Biochemist: The target is a stress-response A/B barrel domain-containing protein from Helotiales: MAGIIRITMFKAPTQSSRDALLKNYEKLSKTAVKNSTPYILSLQAGESQPNDPRTQGYSVVAKTEFKDLEDMKYYEDSCEAHRWFKGEVKNLGVEGVCCVFFEASVVG

The starting binder is a nanobody: QLQLVESGGGLVQAGGSLRLSCTASGSALHYGWFRQGPGKEREFVAVITGDSEYTYYVDSVKGRFTISRDNAKNTLYLQMNSLKSEDTAVYYCAAWTREPRLKRYWGKGTRVTVSS

A model of the two together, with the target as the first chain:
Amino acid sequence: MAGIIRITMFKAPTQSSRDALLKNYEKLSKTAVKNSTPYILSLQAGESQPNDPRTQGYSVVAKTEFKDLEDMKYYEDSCEAHRWFKGEVKNLGVEGVCCVFFEASVVG
Amino acid sequence: QLQLVESGGGLVQAGGSLRLSCTASGSALHYGWFRQGPGKEREFVAVITGDSEYTYYVDSVKGRFTISRDNAKNTLYLQMNSLKSEDTAVYYCAAWTREPRLKRYWGKGTRVTVSS
Repeated sequence: MAGIIRITMFKAPTQSSRDALLKNYEKLSKTAVKNSTPYILSLQAGESQPNDPRTQGYSVVAKTEFKDLEDMKYYEDSCEAHRWFKGEVKNLGVEGVCCVFFEASVVG
Repeated sequence: QLQLVESGGGLVQAGGSLRLSCTASGSALHYGWFRQGPGKEREFVAVITGDSEYTYYVDSVKGRFTISRDNAKNTLYLQMNSLKSEDTAVYYCAAWTREPRLKRYWGKGTRVTVSS
């Protein structure tokens, strides 16, 4: 059964903000739980390559995967670890956020 | 493939204590204990994060059971104090990995019988 893929991109202007985002994603991956057990199927995050003009200033990108829409909505609305993560983002001088999610139509 | 081997189950009188152990063949994101009592479904007991920073317990065991890990031995423990007859169950070690996708592993279980 195909899951839900979520892409979150941040315009993080300083190296310190990019480093902090990545460290916070690492903590998020270790602490996020639903009913006391882990539920995020996969989490990958990294800095984007800055030399492509199509990047449009997005400097940190994360890919998270969930079993279904219910778990993705839990991540957004109820997950204490993600609430902490979002609170930390407010302190990092992030200049923009783009977030999309989808069910894969093409699987390689 | 993560391997989990439990030990420490046995017969104990109500009010007594018992410590369960679980040796893991590798590192995991989280480790936990579940139990299955007679005629019941397997239920959550406790979980600890791989770095041992956070623990969670089902309400019925709070204050009586303690989950912990020894990183050097890659061993998970469940200290069970003030045991009650309703704690009688087969106890299962669990672990979760994400490499790259979340997967849960079970041990074979160890039987705990609490006599009145």

Where does it sit?

Structural biologist: Against the target's helix around K30, the loop from S36 to I40, and strand residues including L41, S42 and E65. All structures and binding effects here are computed estimates that would need experimental confirmation.

Biochemist: Binder R101 rests against target L41 and forms a salt bridge with target E65. Does R101->I raise, lower or preserve binding?

Structural biologist: It lowers predicted binding sharply, and no reliable pose emerges. Isoleucine cannot pair with a carboxylate, so losing the salt bridge is the likely cause.

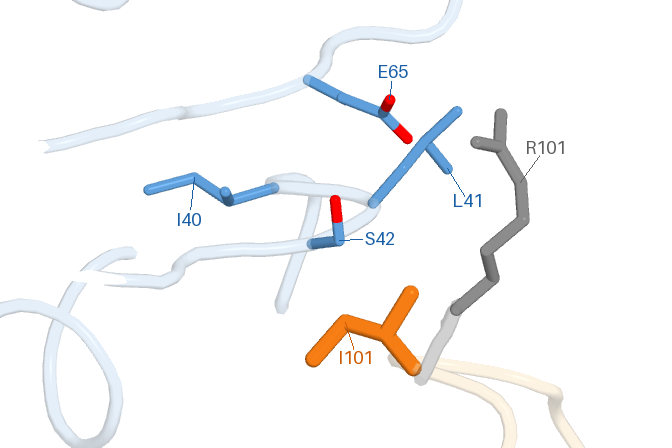
R101->I overlaid on the lead's pose, with the old side chain gray, the new one orange, and target L41 and E65 blue. Only one of the repeated predictions is pictured each time, with dashes for its possible hydrogen bonds; only those that persist from model to model count as bonds in the text.

Biochemist: What's the verdict on T49->K? The threonine only grazes target K30.

Structural biologist: Unfavourable, with much weaker predicted binding. The mutant's placement is uncertain, but a long, positive side chain could crowd or repel that target lysine.

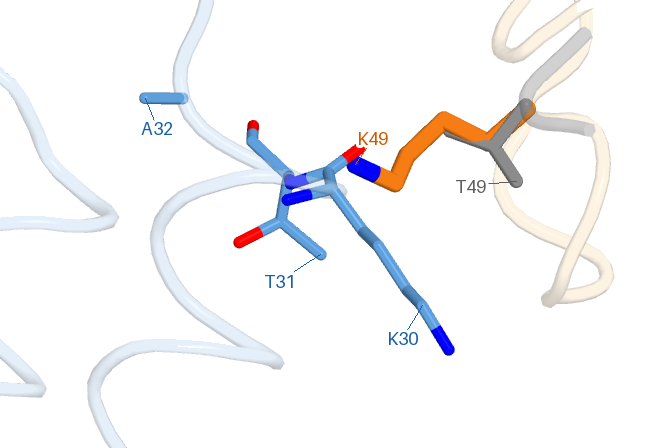
T49->K overlaid near target K30, T31 and A32.

Biochemist: Binder L102 lies against target P38, Y39 and L41, with a backbone-to-backbone hydrogen bond to L41. Would you expect L102->Y to destabilise the complex?

Structural biologist: Yes, severe destabilisation is predicted, with no dependable pose. Tyrosine may be too bulky to let the two backbones meet.

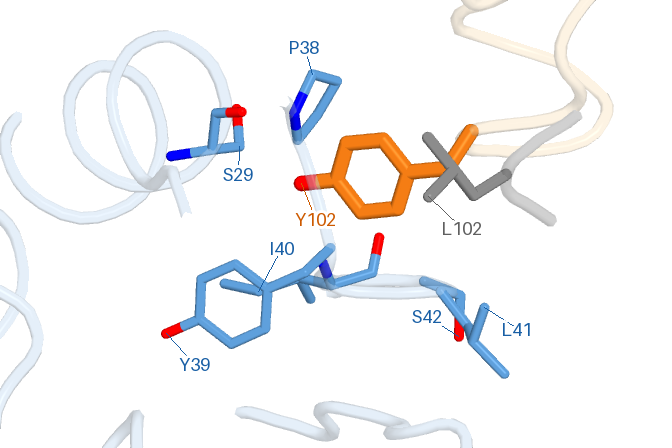
L102->Y overlaid near target P38, Y39 and L41.

Biochemist: Classify binding after L29->A/W96->H/R98->I. Binder L29 touches target P38, and binder W96 covers target T37 and P38. Binder R98 lies along target I40 to S42 and hydrogen-bonds to the target backbone at S29 and I40.

Structural biologist: Decreased, in the prediction. The new contacts are unresolved. All three side chains shrink, which may cost packing, but I can't blame one change.

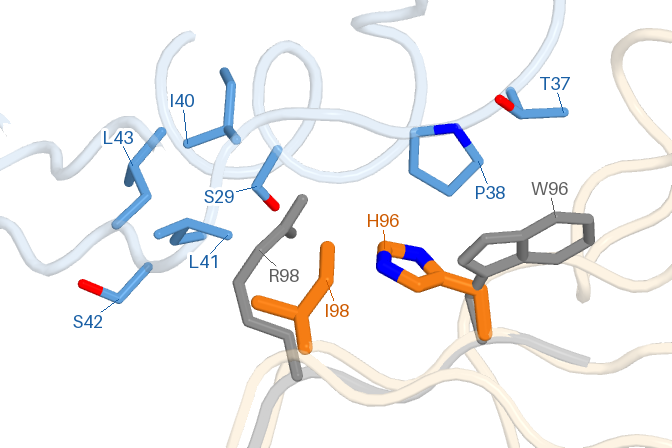
R98->I and W96->H overlaid near target S29, T37, P38 and I40.

Biochemist: Does R98->S alone, replacing that backbone-binding arginine, leave binding better or worse than the current lead's?

Structural biologist: Far worse, as modelled, with no trustworthy pose. Serine is probably too short to span target S29 and I40.

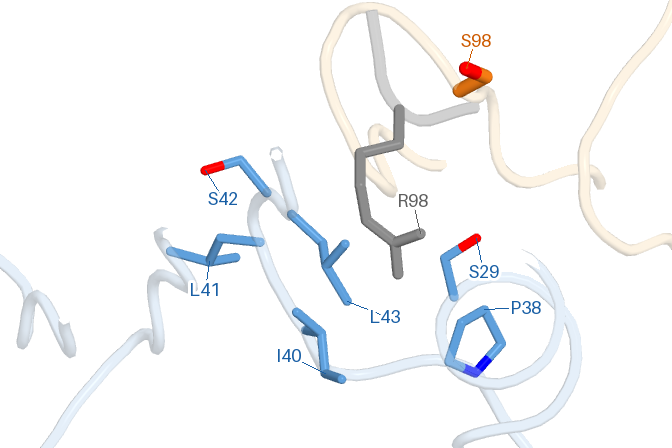
R98->S overlaid near target S29 and I40.

Biochemist: Binder Y54 touches target T31, while binder W96 and L102 share target P38. What does Y54->T/W96->L/L102->Q do to binding?

Structural biologist: It lowers predicted binding greatly, leaving the pose unclear. Removing two aromatic rings and making a hydrophobic contact polar could each contribute.

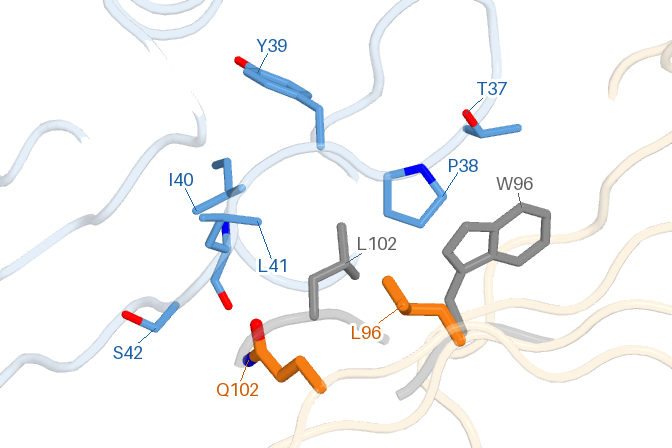
L102->Q and W96->L overlaid near target T37, P38 and L41.

Biochemist: And the verdict on T49->K/Y54->F/L102->H? The originals meet target K30, T31 and the P38 to L41 stretch, respectively.

Structural biologist: Strongly unfavourable for predicted binding, with no settled placement. The lysine is already harmful alone, so this says little about the other two changes.

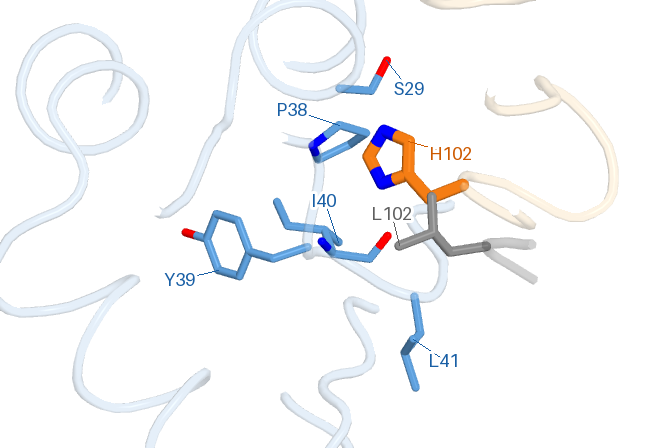
L102->H overlaid near target P38, Y39 and L41.

Biochemist: Would R98->H destabilise the complex? That is again the arginine spanning target S29 and I40.

Structural biologist: Yes, the complex is predicted to be far less stable. Its contacts can't be assigned. Histidine can donate hydrogen bonds, but probably lacks arginine's reach.

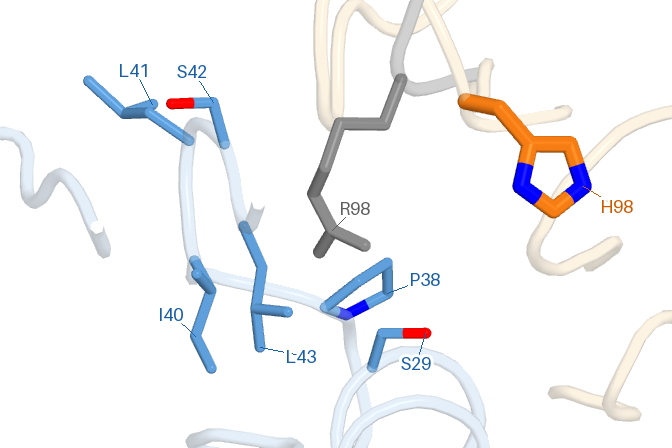
R98->H overlaid near target S29, I40 and S42.

Biochemist: Classify Y56->H/P100->A/L102->G. The tyrosine contacts target V33 and S36, the proline brushes target L41 and S42, and the leucine pairs with target L41.

Structural biologist: Greatly decreased binding is predicted, without a credible pose. Glycine removes the leucine's packing, and both it and the loss of proline may loosen the binder's loop, though the changes can't be separated.

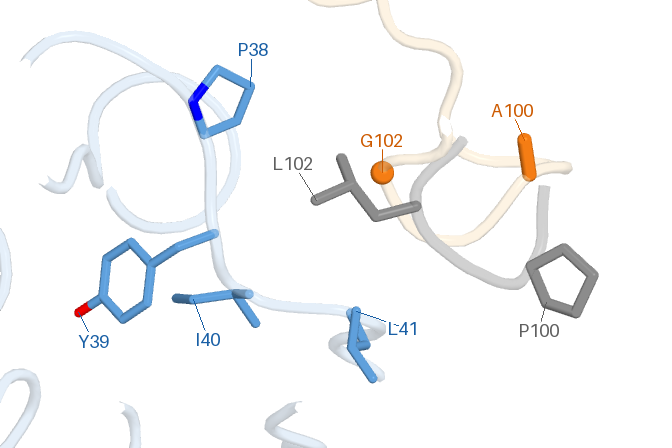
L102->G and P100->A overlaid near target P38 to L41.

Biochemist: Is binding better or worse with W96->I, replacing the ring over target T37 and P38?

Structural biologist: Much worse, by prediction, and the geometry is uncertain. Isoleucine is hydrophobic too, so the broad, flat ring is probably what suits the target's proline.

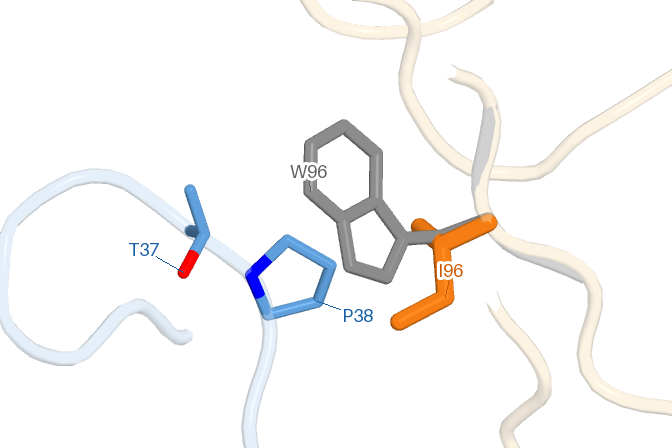
W96->I overlaid near target T37 and P38.

Biochemist: Does Y56->E, at the contact with target V33 and S36, raise, lower or preserve binding?

Structural biologist: It raises predicted binding, and this mutant becomes the current lead. The glutamate hydrogen-bonds to target S36, although binder F44 loses target T37 and binder V47 loses target S36. A less bulky side chain may suit this loop, with the hydrogen bond perhaps helping.

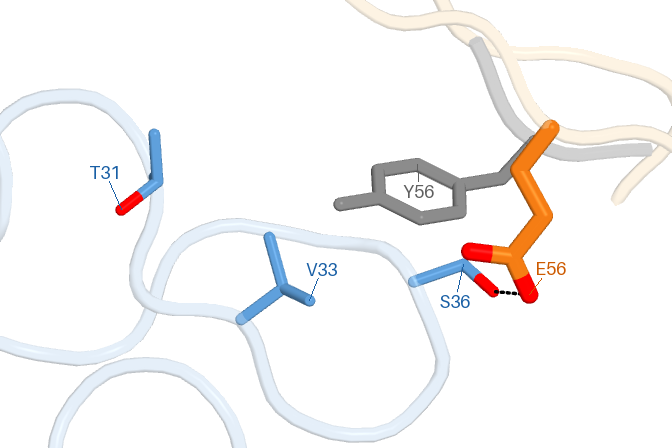
Y56->E beside target T31, V33 and S36.

Biochemist: What's the verdict on E56->D/R101->P/L102->I? Those residues engage target S36, E65 and P38 to L41, respectively.

Structural biologist: Unfavourable, with far weaker computed binding and no reliable arrangement. Proline forfeits the salt bridge and might distort the neighbouring backbone pairing, but the two subtler changes could also matter.

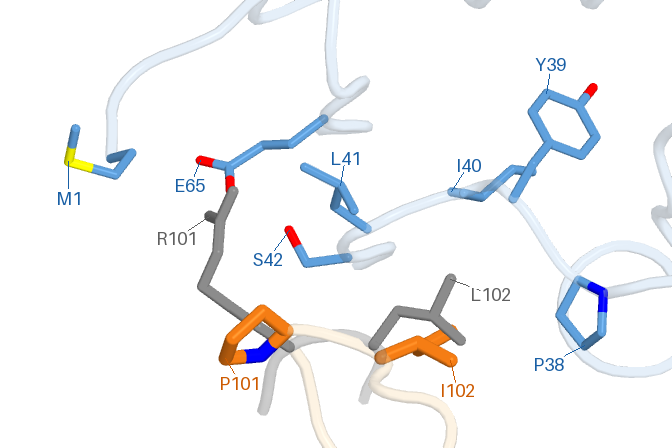
L102->I and R101->P overlaid near target P38, L41 and E65.

Biochemist: Would E56->Y/R98->V/R101->A destabilise the complex? It replaces the partners of target S36, of S29 and I40, and of E65.

Structural biologist: Yes, heavily, according to the prediction, which gives no clear pose. It reverses a helpful change and removes two arginines that each appear important alone.

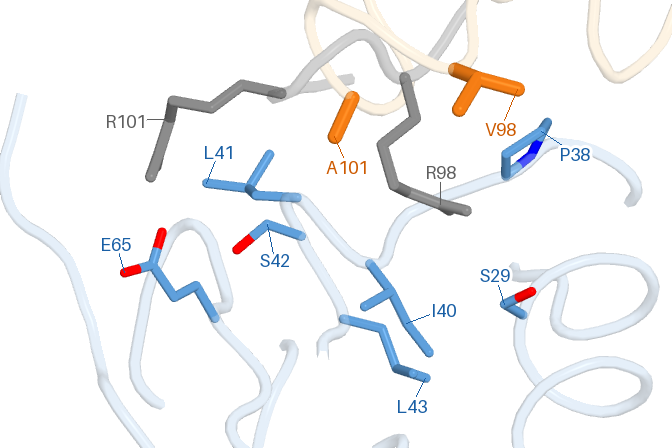
R98->V and R101->A overlaid near target S29, I40 and E65.

Biochemist: Classify L29->R. In the current lead, that leucine rests against target K30 and P38.

Structural biologist: Increased predicted binding, so it is carried forward. The arginine hydrogen-bonds to target S29. Binder F34 and F44 gain contact with target T37, and binder D51 forms a salt bridge with target K30. Meanwhile, binder R98 loses its bond to target S29's backbone and its packing against target I40, and binder R101 leaves target L41. The benefit may come from this wider resettling.

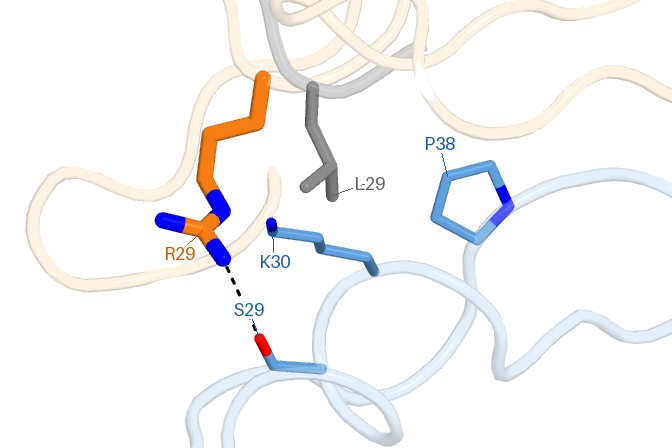
L29->R beside target S29, K30 and P38.

Biochemist: Binder Y54 now lies across target K27, K30 and T31. Is Y54->S better or worse?

Structural biologist: Far worse for predicted binding. The mutant can't be placed reliably, but serine presumably cannot cover the helix as the ring does.

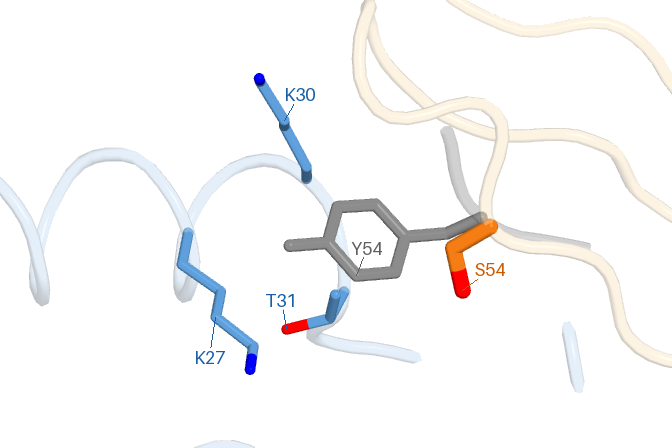
Y54->S overlaid near target K27, K30 and T31.

Biochemist: Binder T49 now sits against target K30. Does T49->R raise, lower or preserve binding?

Structural biologist: It lowers modelled binding steeply, with no dependable contacts to describe. As with lysine here, extra length and positive charge probably conflict with target K30.

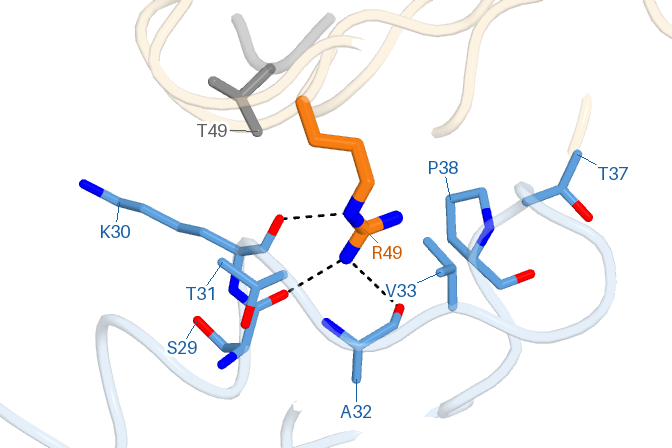
T49->R near target S29, K30 and T31.

Biochemist: Binder H30 touches target K30 and P38, and hydrogen-bonds to that lysine's backbone. What's the verdict on H30->Y?

Structural biologist: Unfavourable, with weaker predicted binding. Tyrosine keeps target P38 but bonds to the backbone of target S29 instead. Losing the hold on target K30 may be the cost.

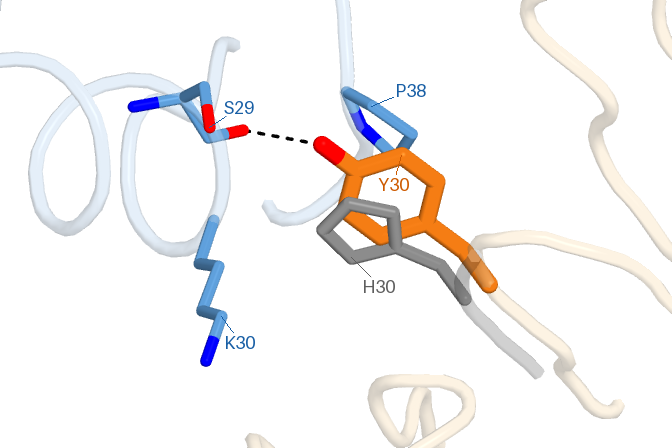
H30->Y beside target S29, K30 and P38.

Biochemist: Would H30->W/G50->A/E56->V destabilise the complex? The histidine holds target K30 and P38, the glycine has no steady contact, and the glutamate touches and hydrogen-bonds to target S36.

Structural biologist: No, it is predicted to be stabilised, making this the current lead. Tryptophan keeps the histidine's contacts, including the backbone bond, probably because it too has a ring NH. Alanine makes no steady contact, and valine touches target S36 without a hydrogen bond. Binder R98 takes over from binder R29 in bonding to target S29. No single change can take the credit.

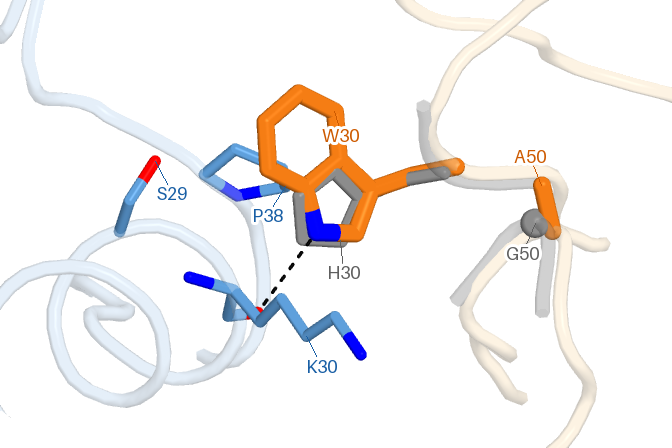
H30->W and G50->A near target S29, K30 and P38.

Biochemist: Which design is best overall?

Structural biologist: That one, carrying L29->R/H30->W/G50->A/Y56->V. Its predicted binding is far better than the starting design's, with moderate confidence in the interface. Its sequence is: QLQLVESGGGLVQAGGSLRLSCTASGSARWYGWFRQGPGKEREFVAVITADSEYTVYVDSVKGRFTISRDNAKNTLYLQMNSLKSEDTAVYYCAAWTREPRLKRYWGKGTRVTVSS

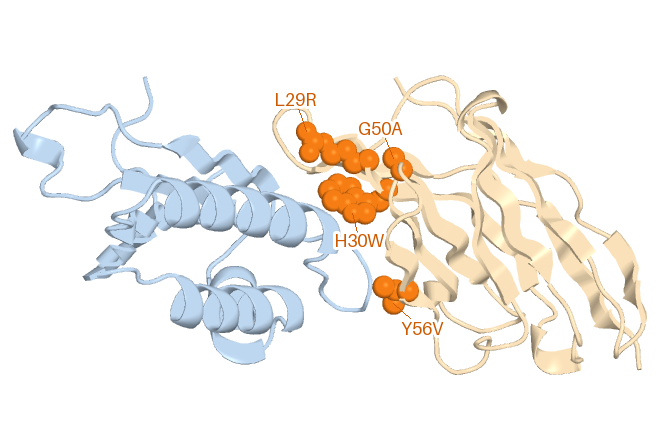
The final complex, with the target pale blue, the binder pale orange and the changed side chains as orange spheres.

Biochemist: So what does this target want from a binder?

Structural biologist: The predictions favour keeping the binder's W96 as a broad ring over target T37 and P38, and its L102 as a leucine against target P38, Y39 and L41. They favour arginine at binder 98 to reach target S29 and I40, and at binder 101 to pair with target E65.

At the target's helix, they favour binder Y54's ring, arginine at binder 29, and a ring at binder 30 that can donate a hydrogen bond to target K30's backbone. That lysine's charge is met by binder D51 and E53 in the final model. Beside target S36, binder 56 does better as glutamate than tyrosine, while valine there and alanine at binder 50 are supported only in combination.

The predictions argue against long, positive side chains at binder 49, tyrosine at binder 30 or 102, and trimming the binder's Y54, W96, R98 or R101.